A nanobody against a Streptomyces anti-anti-sigma factor

The surface our nanobody covers has a helix on one side and a beta strand on the other, with both charged and hydrophobic side chains along them. It belongs to an anti-anti-sigma factor from Streptomyces, possibly just one domain of that protein.

The target sequence is: MRTRGIWERALERAVREGEDVYYLELSALTFVDVAGAGALADAARNLGGQRRLVLDRPPDALPRILDLLWPGLPGIEVRTS

The starting nanobody is: QVQLQESGGGLVQSGGSLRLSCAASRNISSYDSIGWYRQAPGNQRELVASITSGGSTDYVDSVKGRFTISRDIAENTVYLQMNSLNPEDTAVYYCKGREPEEYFYLLYWGKGTQVTVSS

Structure prediction before any mutation:
């Protein structure tokens, strides 16, 4: 299973629902690849400048991939504890 | 579009009662738990009470016997009945819903309702 698919339903809902802040609790997610990180980056860009995604307890690789490949990406907040 | 909306806060005398409401825009059965949290100035947000989709409830020790969480599926609303209030209960009260996905959870927070208990 590619990790891009696990985001798509949640991200489509975030865009549609119009919430200012959208919370994803990720502590049970053990793996994410570049394609999955890219889907999240695209969704953050599509939310608009005032809305954001909060990633609670993501796998360690995810913030690193985002920092490397999408430096300075607005609209994503990471919480590690 | 707001998924959870609190109401019912206000100013009340010590010993008084309030009932908080958390109205959901989607079916409340979609959440595997819904709870009330509170945050006083300078403190971290703390759990007050929660109710699972199966009806099990949990309370922080300081409110047991005074607060009751309940739900009304037909009205799509979760309630927190708050009796015997004291000034230490003063806080902003937030509703939180947890919706399961296949590999993670979505968390929804209301914007909060102020409860102020005067002595």
């Amino acid at each position: 299973m590619r990790t891009r698919g696990i985001w798509e339903r949640a991200l489509e809902r975030a865009v549609r629902e119009g919430e200012d802040v959208y919370y994803l609790e990720l502590s049970a997610l053990t793996f994410v690849d570049v394609a999955g990180a890219g889907a999240l980056a695209d969704a953050a860009r599509n939310l608009g400048g005032q809305r954001r995604l909060v990633l609670d307890r993501p796998p360690d690789a995810l913030p690193r991939i985002l920092d490397l490949l999408w430096p300075g990406l607005p609209g994503i907040e990471v919480r590690t504890s | 579009q707001v998924q959870l909306q609190e109401s019912g806060g206000g100013l009340v005398q010590s010993g008084g009662s309030l009932r908080l409401s958390c109205a959901a825009s989607r079916n409340i059965s979609s959440y595997d738990s819904i709870g009330w949290y509170r945050q006083a100035p300078g403190n971290q947000r703390e759990l007050v009470a929660s109710i699972t989709s199966g009806g099990s409830t949990d309370y922080v020790d300081s409110v047991k016997g005074r607060f009751t969480i309940s739900r009304d599926i037909a009205e799509n609303t979760v309630y927190l009945q708050m009796n015997s209030l004291n000034p230490e209960d003063t806080a902003v009260y937030y509703c939180k819903g947890r919706e399961p996905e296949e590999y993670f959870y979505l968390l929804y927070w209301g914007k909060g309702t102020q409860v102020t208990v005067s002595s």

Numbering runs sequentially along each chain, without an antibody scheme. All structures and binding outcomes here are computational predictions, and none has been measured.

At the start, the binder's CDR3 loop makes most of the contacts. Its backbone pairs with the target's strand at Y23 and E25, while its side chains reach toward the target's helix, which carries R9, A10, R13 and E17. We compare each candidate with the incumbent, the best design up to that point. Substitutions are always in the binder, and the residues they touch are the target's.

We begin with E101->M in CDR3, where the glutamate forms salt bridges with R9 and R13. The modelled interface improves, and this becomes the incumbent. Methionine gives up the bridges and lies against R9. Arginine has a hydrocarbon stem, and covering it may be worth more than an exposed charge pair.

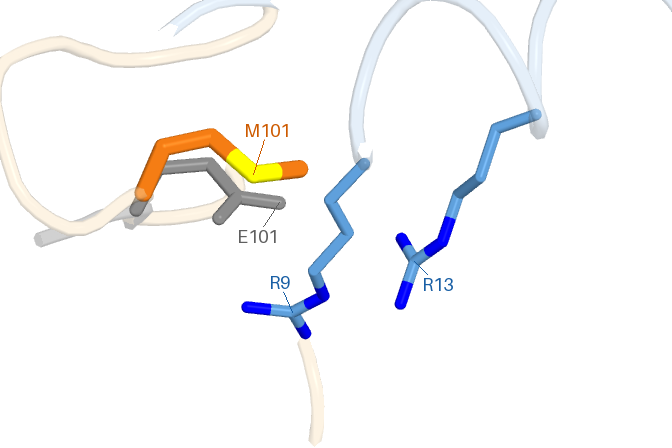
E101->M beside target R9 and R13, with the old side chain gray, the new one orange and target residues blue. Throughout, dashed lines are the polar contacts of just the one model drawn; the text counts only contacts that most of the models share.

Next come R26->D, M101->R and Y105->T together. R26, in CDR1, bridges to E17 but rests against the like-charged R13; M101 touches R9; and Y105 makes a backbone hydrogen bond with E25. This candidate is expected to be a much weaker binder, and it cannot be placed reliably on the target. Aspartate near E17 and arginine near R9 could both be repelled, but we cannot single out any substitution.

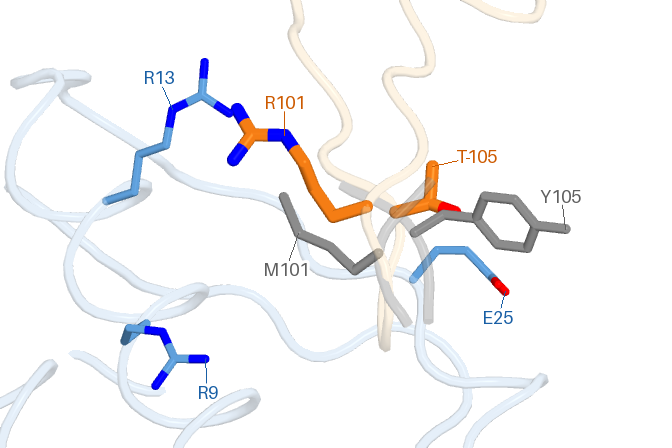
Y105->T and M101->R with target R9, R13 and E25.

Y105->G removes the side chain from a residue whose contact with E25 is through the backbone. The modelled interface deteriorates sharply. The hydrogen bond survives and the binder's R98 gains a salt bridge to E25, but its F104 loses touch with W7. Glycine's flexibility may loosen the loop that positions its neighbours.

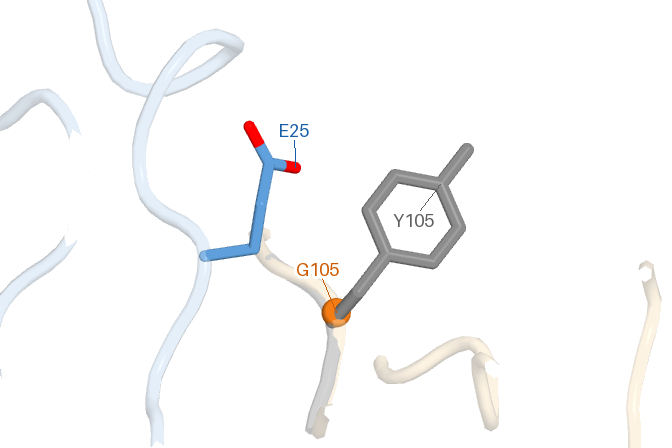
Y105->G with target E25.

F104->N replaces a CDR3 ring nestled among W7, A10, L24 and L26. We get what is expected to be a far weaker binder, with no dependable docking. A small polar amide probably cannot fill that hydrophobic hollow between helix and strand.

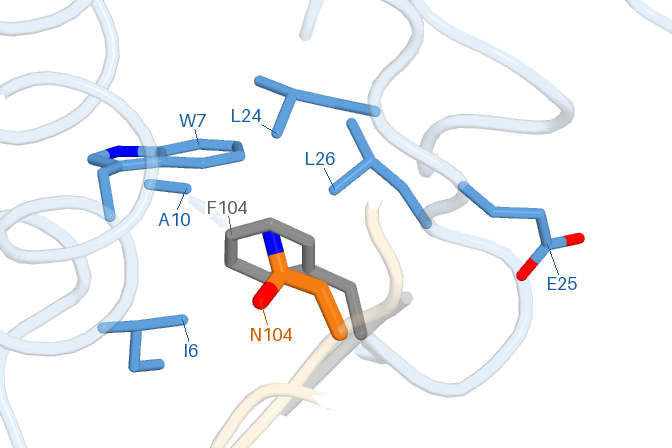
F104->N among target I6, W7, A10, L24, E25 and L26.

Two residues along, L106->Y changes a leucine that leans on A10 and L24. The modelled interface deteriorates badly, and the binding arrangement becomes uncertain. A rigid ring tipped with a hydroxyl may suit this nonpolar spot poorly.

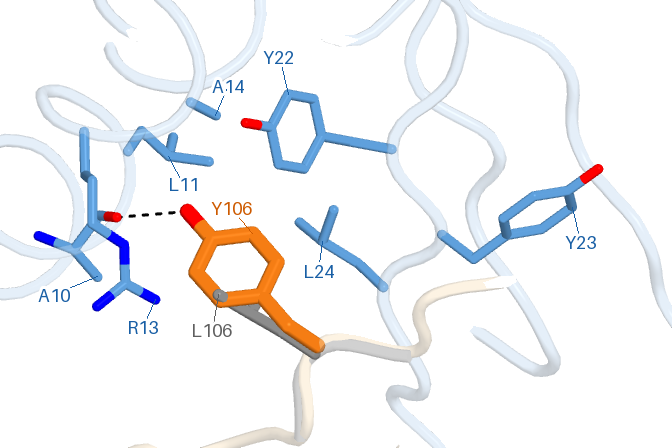
L106->Y with target A10, L11, R13, A14, Y22, Y23 and L24.

Now we combine F104->Y, L106->G and Y108->V, all in CDR3. The first two original residues share the hydrophobic patch around A10 and L24, while Y108 only grazes R13 and E19. The result is expected to be a much weaker binder and has no trustworthy placement. Burying a hydroxyl and removing the leucine side chain are plausible costs, though their effects cannot be separated.

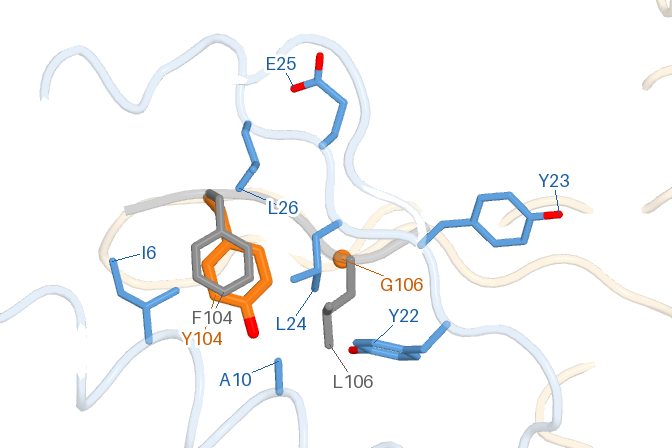
F104->Y and L106->G with target I6, A10, Y22, Y23, L24, E25 and L26.

Y105->F takes just the hydroxyl from the tyrosine whose backbone pairs with E25. The modelled interface is essentially unchanged, so the incumbent stays. The backbone bond persists. Set beside the glycine result, this suggests that the body of the side chain matters and its hydroxyl is dispensable.

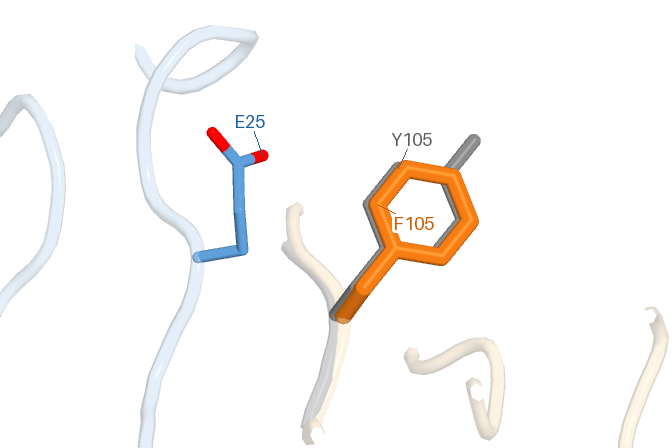
Y105->F with target E25.

L107->V shortens a CDR3 residue that bonds to the backbone of Y23 and rests against Y23 and E25. This one is expected to be a stronger binder, and we carry it forward. Valine keeps its hold on Y23 and lets go of E25, while the binder's Y108 gains a hydrogen bond to E17. Beta-branched residues favor extended backbones, so valine may steady the strand pairing.

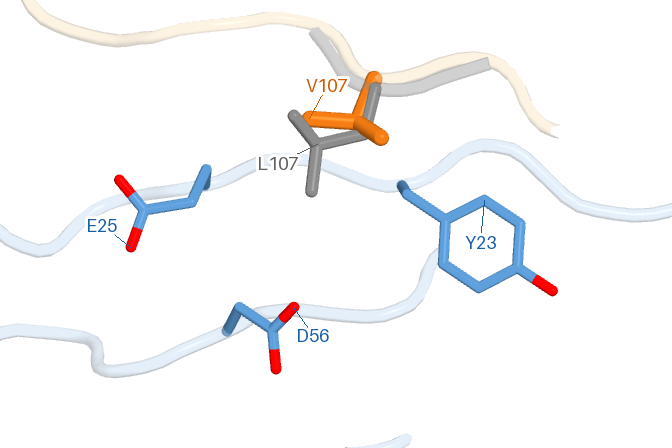
L107->V with target Y23, E25 and D56.

With L106->W, we replace the leucine now touching A10 and Y22. The modelled interface deteriorates. Tryptophan reaches L11, A14, Y22 and L24, yet the binder's Q3 and Y108 both lose contact with E17. Accommodating the ring may shift the binder. Since tyrosine is smaller and fares worse, size alone cannot explain this position.

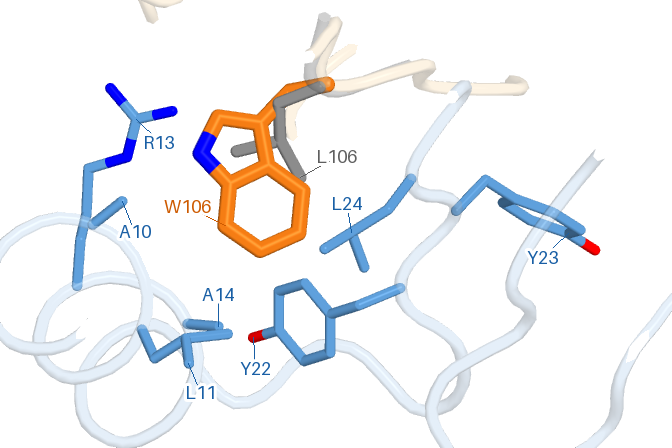
L106->W with target A10, L11, R13, A14, Y22, Y23 and L24.

Y103->F removes the hydroxyl from a CDR3 tyrosine lying against I6. The candidate is expected to be a weaker binder. Phenylalanine keeps I6 and adds T3, but the bond from the binder's Y108 to E17 disappears. A polar tip may be useful here, although the local contacts do not explain the loss.

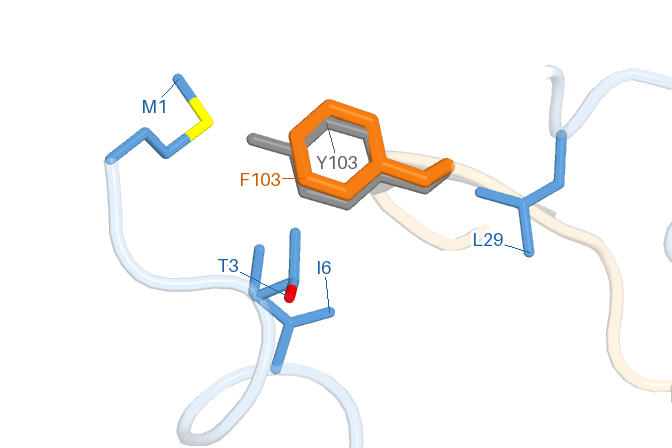
Y103->F with target M1, T3, I6 and L29.

Y105->P returns to the residue hydrogen-bonded to the backbone of E25. Here the modelled interface deteriorates severely, leaving no convincing bound arrangement. Proline lacks an amide hydrogen and restricts the backbone, either of which could disrupt strand pairing.

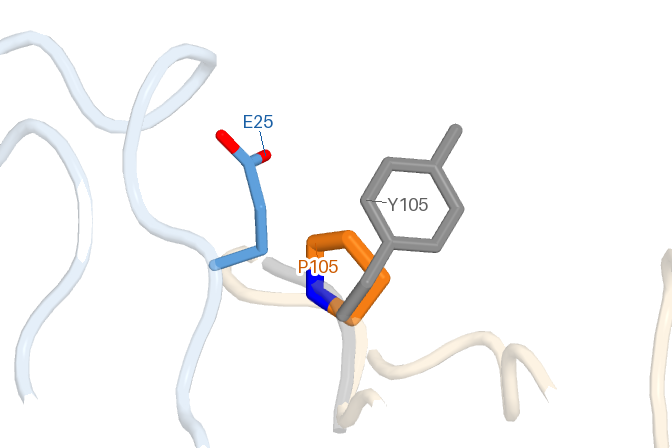
Y105->P near target E25, with the variant laid onto the earlier design's pose.

Our next candidate joins R26->Y, E99->Q and Y103->Q. R26 bridges to E17 while sitting close to the positive R13 and R16; E99, in CDR3, bridges to R13; and Y103 touches I6. The modelled interface improves, and all three pass into the incumbent. Y26 lies against R13 and E17 and hydrogen-bonds to both, Q99 hydrogen-bonds to R13, and Q103 meets T3 and L29. Relief of charge repulsion at position 26 is an attractive explanation, but the credit belongs to the set.

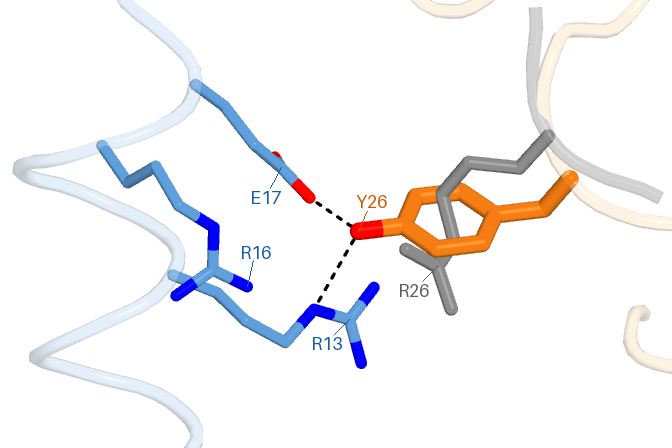
R26->Y with target R13, R16 and E17.

R98->Q changes a residue at the base of CDR3 that has no lasting contact with the target. The design is expected to be a far weaker binder. Glutamine makes no steady contact either; the binder's Q1 gains a backbone bond to E17, and its L106 leaves A10. These shifts hardly explain so large a loss. The arginine may support the loop or supply useful positive charge.

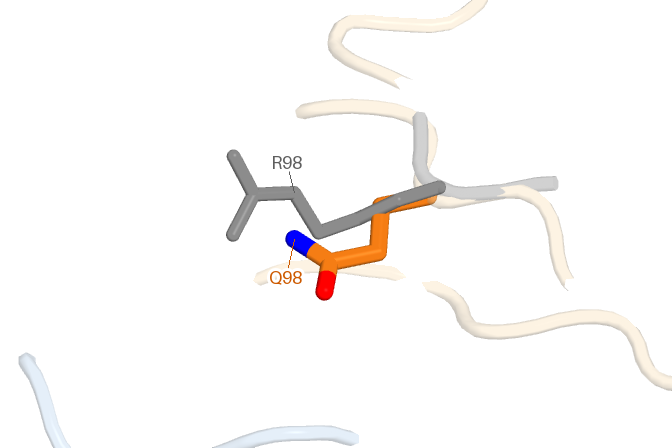
R98->Q, with no target residue close enough to draw.

L106->P alters the leucine resting on A10 and Y22, between the binder's strand-pairing residues. The modelled interface deteriorates greatly, and no reliable docking emerges. Proline probably distorts this stretch while also giving up leucine's hydrophobic reach.

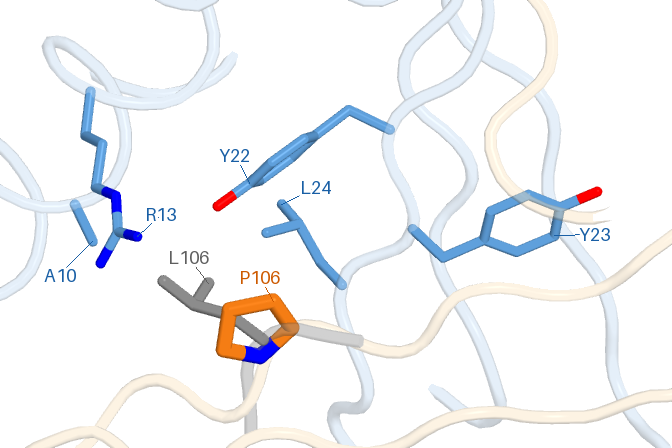
L106->P with target A10, R13, Y22, Y23 and L24.

Consider Y26->E, Y105->R and Y108->I together. Y26 bonds to R13 and E17, Y105 pairs with E25, and Y108 now hydrogen-bonds to R13, E17 and Y22. The combination is expected to be a much weaker binder, and its position on the target is unresolved. Glutamate could repel E17, and isoleucine cannot make the tyrosine's side-chain hydrogen bonds, but the individual costs are unknown.

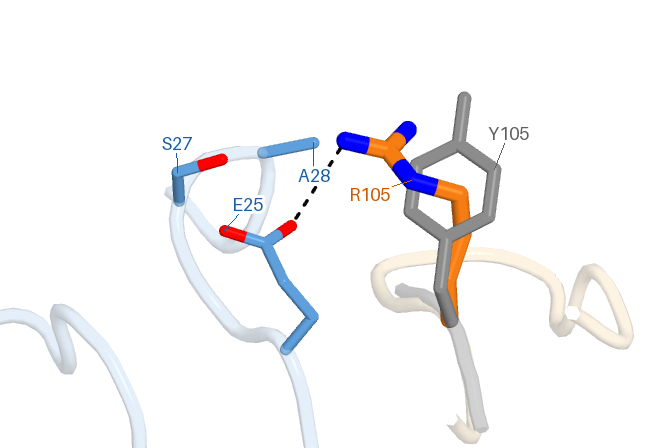
Y105->R with target E25, S27 and A28.

D32->K reverses the charge of a CDR1 residue with no steady target contact. The modelled interface improves, and we keep the substitution. Lysine also stays clear of the target, but the binder's R98 gains a salt bridge to E25, its M101 settles against R9, and its Y26 trades a hydrogen bond with R13 for one with R16. The effect is presumably indirect; perhaps removing the aspartate frees R98 to face the target.

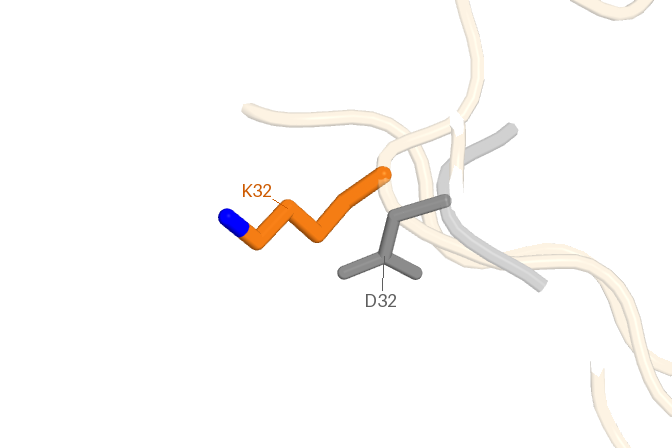
D32->K, with no target residue near enough to be shown.

That gives us the best design overall, carrying R26->Y, D32->K, E99->Q, E101->M, Y103->Q and L107->V. It is expected to be a far stronger binder than the starting nanobody, and its interface is predicted with confidence.

Its sequence is: QVQLQESGGGLVQSGGSLRLSCAASYNISSYKSIGWYRQAPGNQRELVASITSGGSTDYVDSVKGRFTISRDIAENTVYLQMNSLNPEDTAVYYCKGRQPMEQFYLVYWGKGTQVTVSS

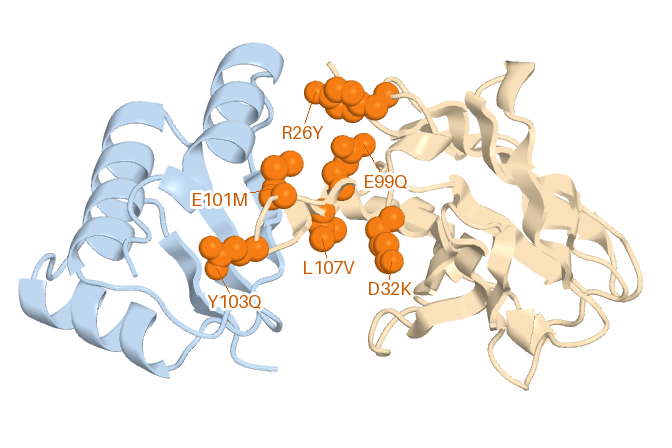
The whole final complex, with the target pale blue, the binder pale orange and side chains that differ from the start as orange spheres.

So what does this target want? The predictions favor a CDR3 that pairs with the target's strand at Y23 and E25, using an aromatic residue at binder position 105 and a compact valine at 107. Beside these, phenylalanine at 104 and leucine at 106 fill the hydrophobic space between strand and helix.

Along the target's helix, the predictions favor methionine at binder position 101 against R9, and retain Y108 next to E17. Y26, Q99 and Q103 are favored as a group. Arginine at 98 and lysine at 32 are preferred too, although the lysine appears to act from a distance.

They argue against proline at 105 or 106, glycine at 105, asparagine at 104, tyrosine or tryptophan at 106, and phenylalanine at 103. On this surface, extra hydrophobic contact does not guarantee better predicted binding, and a salt bridge can be worth giving up.